Client: The target is a thioredoxin domain-containing protein from Lachnospiraceae: MKKKVWFGIIAAAMLMACAGCSKKAKSEVVPNDLFANLKTVDFEGNEVTADIFKENDLTVINTWATWCGPCVGEMPELQEVSNELEKEGTKVAIKGLVIEDGDKGIQAGLSEDERKNVQEVLDATKATYQQLLVSEDLTASALSKQAGFPTTYFVDGNGKLVGDPLTGSQDKAGWQKIIEKRLEEVKSEK

The starting minibinder is: MSAEELDKRIAREWIEAFAPRKPSTIEDVKRFLKERDPDGRVTLRAVRLELIREYILRIIARQ

Modelled complex:
Amino acid sequence: MKKKVWFGIIAAAMLMACAGCSKKAKSEVVPNDLFANLKTVDFEGNEVTADIFKENDLTVINTWATWCGPCVGEMPELQEVSNELEKEGTKVAIKGLVIEDGDKGIQAGLSEDERKNVQEVLDATKATYQQLLVSEDLTASALSKQAGFPTTYFVDGNGKLVGDPLTGSQDKAGWQKIIEKRLEEVKSEK
Amino acid sequence: MSAEELDKRIAREWIEAFAPRKPSTIEDVKRFLKERDPDGRVTLRAVRLELIREYILRIIARQ
């Protein structure tokens, strides 16, 4: 009698645990306009605004940090995909958003030491796509609550998100497939 | 074991302990360091540098 009840309880707990295996912590609602008013600088010191999104049908914003192995691990493959998109004339841009969060969470810009770490990663991965820095307004946004690194956002030409953010890294084939799907979503909504 | 050798070992153990495609947080790295270096002989920055090098080497080896 009691064993049967315990089996039911244990099974339910295990189902909840399995359902929670990919808890990127409480499903955070990410506002569609997270990047619609973008105003920041890139790693090279250029001013960047949401006007960059108008240049393409889709902009892929890949968040990363130098302490994030999977982030660094996919950057050479992201660079290969970026090269192929440019060569084929596909209206998709790949951009990095480097977030060196620390004990105090996400902060705008990069410290002198953080800049050195970022430069070392860019040199080692040969990544040449544009790297955005965190602006002050992004420190209070949903960006500060993302579940982990990398998290990748897909932004249409109007600065609106396309589908849910992608968590985790991908290989080259994975990126090609995901980008193709998100681009189809953008085009079907026009 | 020197601090330099220790940071390299910790970085390799980090990569092997976590699936390469799973998302990471800074807190995951700090917890892993505390478990492997309770005396605080290496810095987070030093382990970050070794993590970067190990991942890049593994990417090159896949080519």
């Amino acid at each position: 009698m009691k064993k049967k009840v315990w089996f039911g309880i244990i099974a339910a707990a295990m189902l909840m645990a399995c359902a929670g295996c990919s808890k990127k912590a409480k499903s955070e609602v990410v506002p569609n306009d997270l990047f619609a008013n973008l105003k920041t600088v890139d790693f090279e010191g250029n001013e960047v605004t949401a006007d960059i999104f108008k240049e393409n049908d889709l902009t892929v914003i890949n968040t990363w940090a130098t302490w994030c192995g999977p982030c660094v691990g996919e950057m050479p493959e992201l660079q290969e995909v970026s090269n192929e998109l440019e060569k084929e004339g596909t209206k998709v841009a790949i951009k990095g958003l480097v977030i060196e969060d620390g004990d105090k969470g996400i902060q705008a810009g990069l410290s002198e030491d953080e800049r050195k770490n970022v430069q070392e990663v860019l040199d080692a991965t040969k990544a040449t796509y544009q790297q955005l820095l965190v602006s002050e307004d992004l420190t209070a946004s949903a960006l500060s609550k993302q579940a982990g690194f990398p998290t990748t956002y897909f932004v249409d030409g109007n600065g609106k998100l396309v589908g849910d953010p992608l968590t985790g890294s991908q290989d080259k084939a994975g990126w090609q497939k995901i980008i193709e799907k998100r681009l189809e979503e953008v085009k079907s909504e026009k | 074991m020197s601090a330099e050798e220790l940071d390299k070992r910790i970085a390799r153990e980090w990569i092997e302990a976590f699936a390469p495609r799973k998302p990471s947080t800074i807190e995951d790295v700090k917890r892993f360091l505390k478990e492997r270096d309770p005396d605080g002989r290496v810095t987070l920055r030093a382990v970050r540098l070794e993590l970067i090098r190990e991942y890049i080497l593994r990417i090159i080896a896949r080519q």

Consultant: Every structure and binding outcome here is a computed prediction, and nothing is measured.

Client: Binder R48, in helix 3, rests against target W67. Is R48→H good or bad for binding?

Consultant: Bad, by prediction. The mutant has no reliable bound pose, so contacts can't explain the loss.

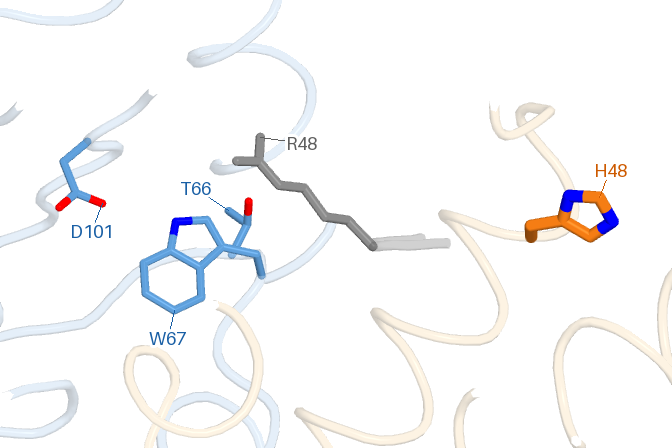
R48→H overlaid on the earlier pose, with the old side chain gray, the new one orange, and target T66, W67 and D101 blue. The close-ups each come from a single predicted structure, whose polar contacts are dashed; a bond that most other predictions lack is treated as absent in the text.

Client: Loop residue P20 only grazes target P70 and S169. Is the P20→T mutant predicted to bind more strongly?

Consultant: No, it appears comparable. Threonine just brushes P70, and binder V29 gains contact with target W67. Position 20 seems peripheral, and proline stays.

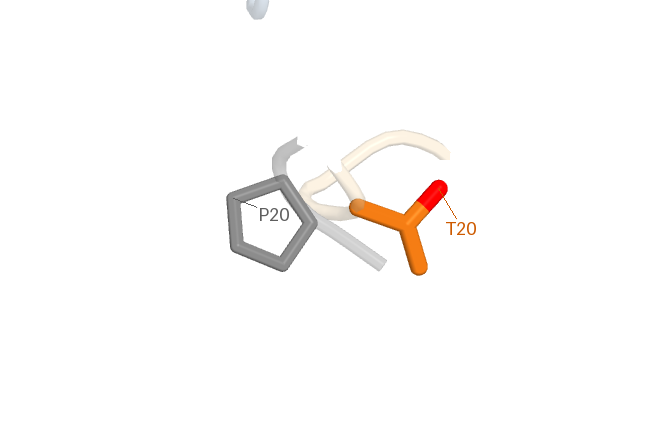
P20→T, with no target residue near enough to draw.

Client: T25, also in the loop, skims target W67, A147 and G148. Is T25→W likely to strengthen binding?

Consultant: No, it is predicted to weaken it, and no dependable pose emerges. The bulky ring may not fit, but that is a guess.

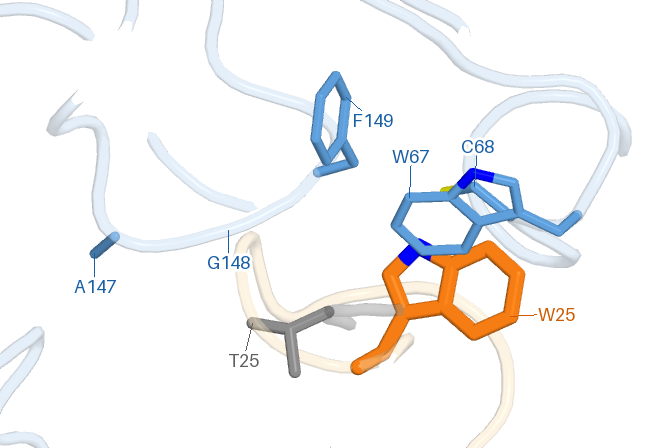
T25→W overlaid on the earlier pose, near target W67, A147 and G148.

Client: Loop residue R21 touches target S169 and D171, and hydrogen-bonds to the backbones of S169 and Q170. How does R21→L stack up?

Consultant: Behind in predicted binding, so the start remains the incumbent. The pose is uncertain, though greasy leucine may suit this polar patch poorly.

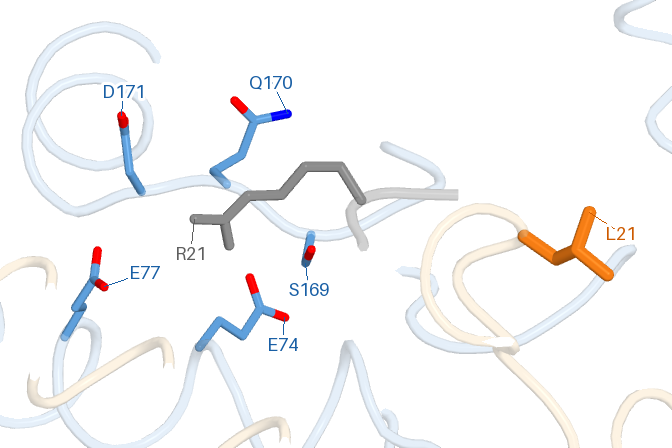
R21→L overlaid on the earlier pose, near target S169, Q170 and D171.

Client: Back to binder R48, against target W67. Good or bad: R48→K?

Consultant: Good, with a large predicted gain, making this the incumbent. Lysine keeps the W67 contact and hydrogen-bonds to the backbone of target D101. Elsewhere, binder R21 adds a hydrogen bond to target S169, and binder V29 meets W67. Lysine's slim, flexible chain probably places its charged tip better than arginine or histidine can.

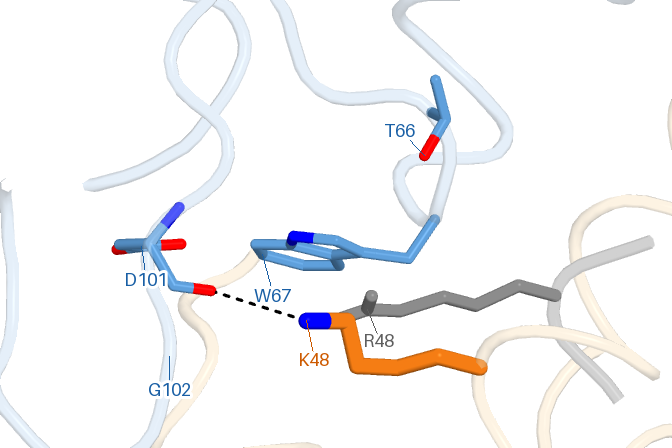
R48→K beside target W67 and D101.

Client: Y55, in helix 3, lies against target W67, C68 and G69, hydrogen-bonding to G69's backbone. Is Y55→R predicted to bind more strongly?

Consultant: No, it appears far weaker, with no trustworthy pose. A charged chain probably can't replace the ring's broad packing surface.

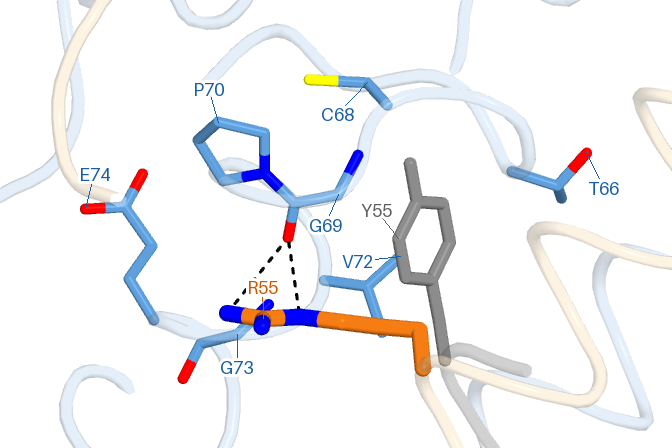
Y55→R near target C68, G69 and V72.

Client: Binder R21 now touches target S169, with hydrogen bonds that include one between their backbones. Is R21→S likely to strengthen binding?

Consultant: Yes, the prediction improves, and serine is carried forward. It makes no lasting target contact, and binder Y55 loses its hydrogen bond to target G69, so contacts don't explain the gain. Given leucine's result, small and polar may suit this spot.

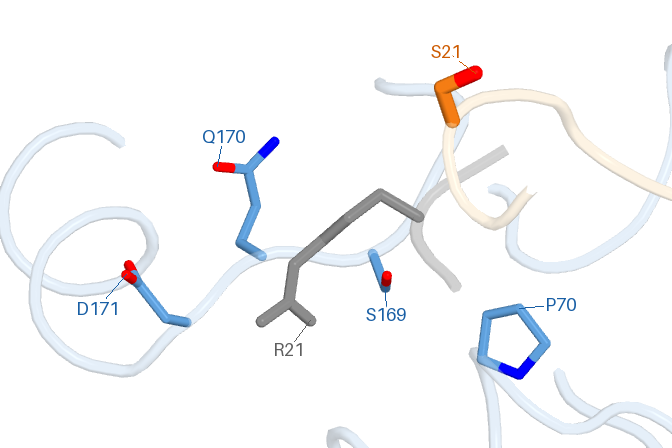
R21→S near target S169, Q170 and D171.

Client: Binder Y55 still covers target W67, C68 and G69. How does Y55→L compare with the incumbent?

Consultant: It is predicted to fall behind. Leucine reaches only G69. Binder P20 gains a backbone hydrogen bond with target S169, and binder L51 meets target W67, but these apparently don't make up for the ring.

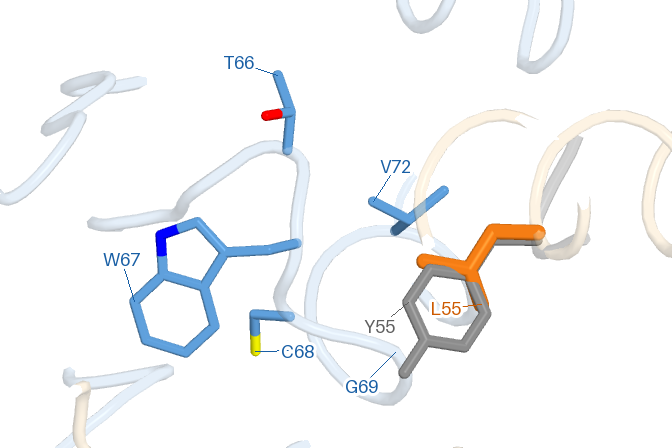
Y55→L beside target W67, C68 and G69.

Client: I59, late in helix 3, touches target V72, A124 and T125. Good or bad: I59→V?

Consultant: Good, as modelled, and it joins the incumbent. Valine keeps V72 and T125, while binder I60 picks up A124 and binder Y55 reaches V72. A smaller hydrophobic side chain may let its neighbours settle closer.

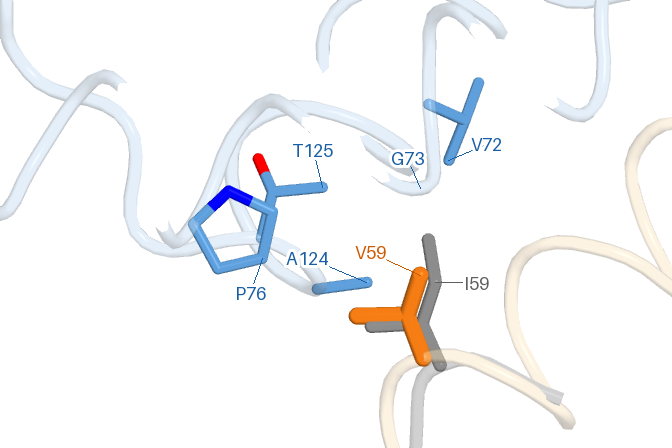
I59→V near target V72, A124 and T125, with the old binder overlaid on the new pose.

Client: I26, in helix 2, contacts target W67 and D101, and R45, in helix 3, forms a salt bridge with target D113. Is I26→T/R45→F predicted to bind more strongly?

Consultant: No, it appears much weaker. Threonine hydrogen-bonds to D101 but leaves W67, and phenylalanine finds no stable partner. Binder I60 also loses target A124, although binder K48 gains a salt bridge with D101. Lost packing or the lost D113 pairing could be responsible, since neither substitution is tested alone.

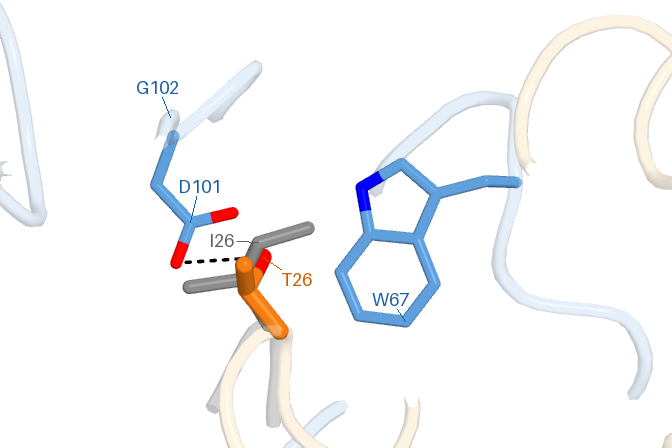
I26→T beside target W67, D101 and G102.

Client: Loop residue P23 sits on target G148, and binder Y55 spans target W67, C68, G69 and V72. Is P23→I/Y55→L likely to help?

Consultant: No, predicted binding drops sharply. Isoleucine trades G148 for W67 and a backbone hydrogen bond with G69, while leucine misses C68. Y55→L is unfavorable alone in an earlier background, so it probably contributes, but the share of P23→I is unclear.

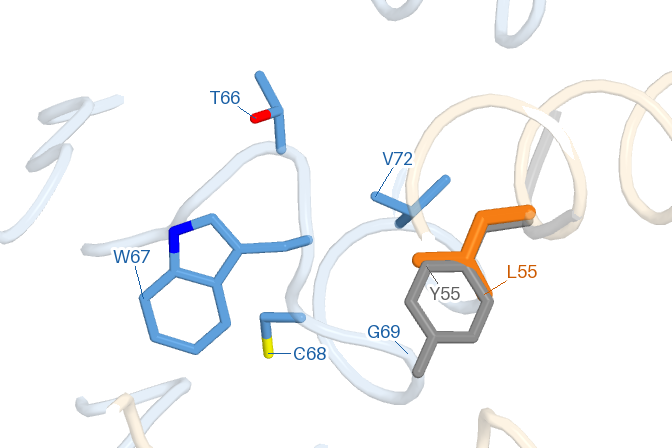
Y55→L among target W67, C68, G69 and V72.

Client: Binder K48 engages target W67 and the D101 backbone, and binder V59 touches target V72 and T125. How does K48→Y/V59→G stack up?

Consultant: Far behind the incumbent, as computed. Tyrosine contacts target T66 and hydrogen-bonds to target N117, while glycine holds nothing steadily. The pose shifts, and the salt bridge from binder R45 to target D113 disappears. Either substitution could be at fault: one removes lysine's hydrogen bond, and the other removes packing and may loosen the helix.

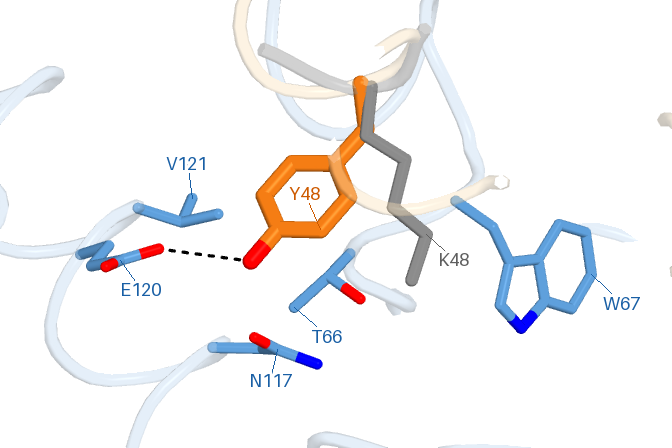
K48→Y near target T66, W67 and N117, with the old binder overlaid on the new pose.

Client: K30, in helix 2, hydrogen-bonds to the backbone of target D103. Good or bad: K30→M?

Consultant: Bad, by prediction. Methionine still touches D103, and binder I26 adds target G102, but the hydrogen bond is gone. This acidic loop probably prefers a positively charged donor.

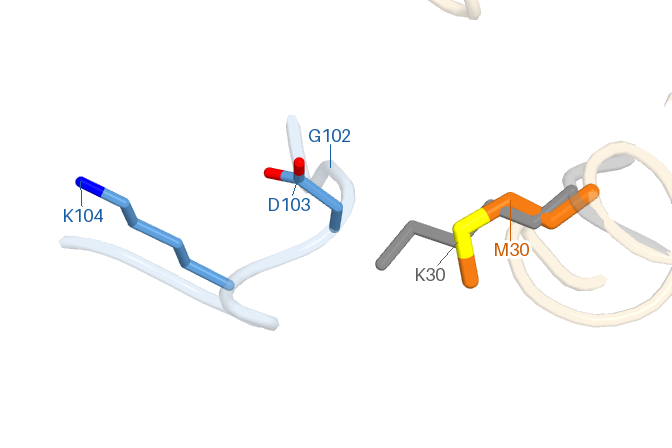
K30→M beside target G102, D103 and K104.

Client: Loop residue S24 pairs backbones with target F149, and I52, in helix 3, touches target T66 and N117. Is S24→V/I52→M predicted to bind more strongly?

Consultant: Yes, it appears stronger and becomes the incumbent. Valine keeps the backbone hydrogen bond and nestles against target W67, C68 and F149. Methionine retains isoleucine's partners and extends to target E120 and V121, while binder L51 meets W67. Both plausibly fill spare room, but the credit can't be divided.

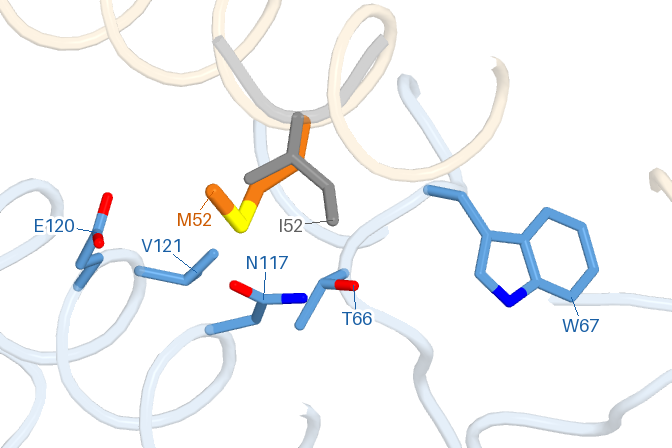
I52→M among target T66, N117, E120 and V121.

Client: Binder R45 leans on target D113 and forms a salt bridge with it. Is R45→K likely to strengthen binding?

Consultant: No, the prediction is neutral, so arginine stays. Lysine keeps both interactions, though binder V24 loses its packing against target F149. Either positive side chain seems to serve.

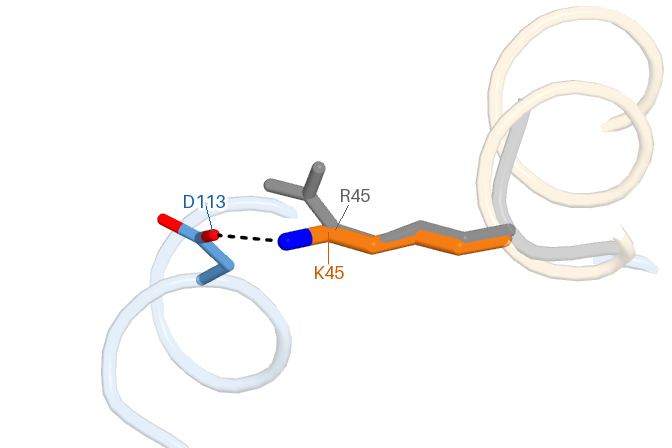
R45→K beside target D113.

Client: Binder M52 reaches target T66, N117, E120 and V121, and binder Y55 covers target W67, C68, G69 and V72. Where does M52→S/Y55→N stand against the incumbent?

Consultant: Behind it in predicted binding. Serine keeps only T66. Asparagine touches V72 and hydrogen-bonds to the T66 and W67 backbones, and binder K48 gains a salt bridge with target E114. The new polar contacts apparently don't repay the packing this pair loses.

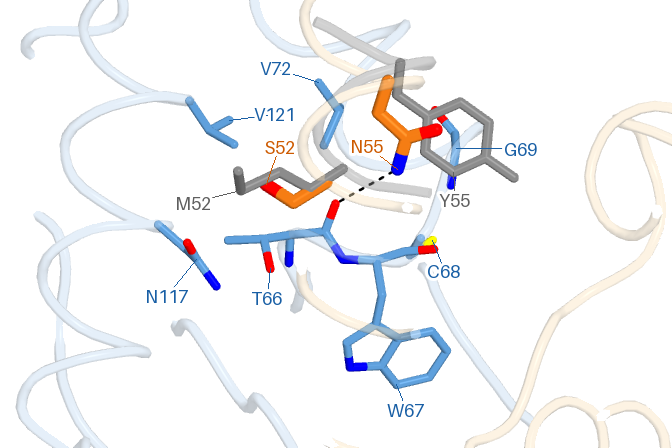
M52→S/Y55→N near target T66, W67, V72 and N117.

Client: Binder V24 fits against target W67, C68 and F149, with a backbone hydrogen bond to F149. Good or bad: V24→E?

Consultant: Bad, with a large predicted loss. The backbone bond survives, but the side-chain packing vanishes and binder P23 leaves target G148. Binder K22 and K48 gain contacts without rescuing it. A negative charge probably sits poorly on this hydrophobic patch.

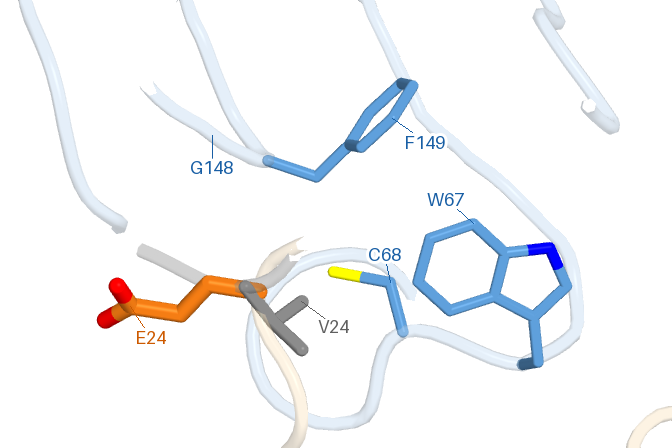
V24→E near target W67, C68, G148 and F149.

Client: Which design ranks best overall?

Consultant: The R21→S/S24→V/R48→K/I52→M/I59→V mutant, which has a confidently modelled interface and is predicted to bind far better than the start: MSAEELDKRIAREWIEAFAPSKPVTIEDVKRFLKERDPDGRVTLRAVKLELMREYILRVIARQ

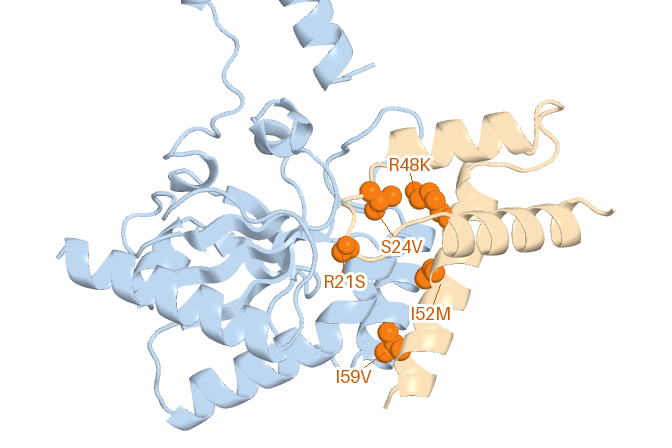
The final complex, with the target pale blue, the binder pale orange and side chains that differ from the start as orange spheres.

Client: What does this target want from a binder?

Consultant: The predictions favor close packing around target W67, supplied by binder V24, I26, V29, K48, L51 and Y55. Position 24 pairs backbones with target F149 and appears to suit a compact hydrophobic side chain. Lysine is the best residue tried at 48, and tyrosine at 55. Against the target's helices, they favor valine at 59 and possibly methionine at 52, whose gain comes only together with V24.

Positive side chains at binder positions 30 and 45 suit target D103 and D113, and small, polar serine does best at 21. The predictions argue against glutamate at 24, tryptophan at 25, leucine at 21, methionine at 30 and giving up the ring at 55. Extra hydrogen bonds or salt bridges are not expected to help when they cost the central packing.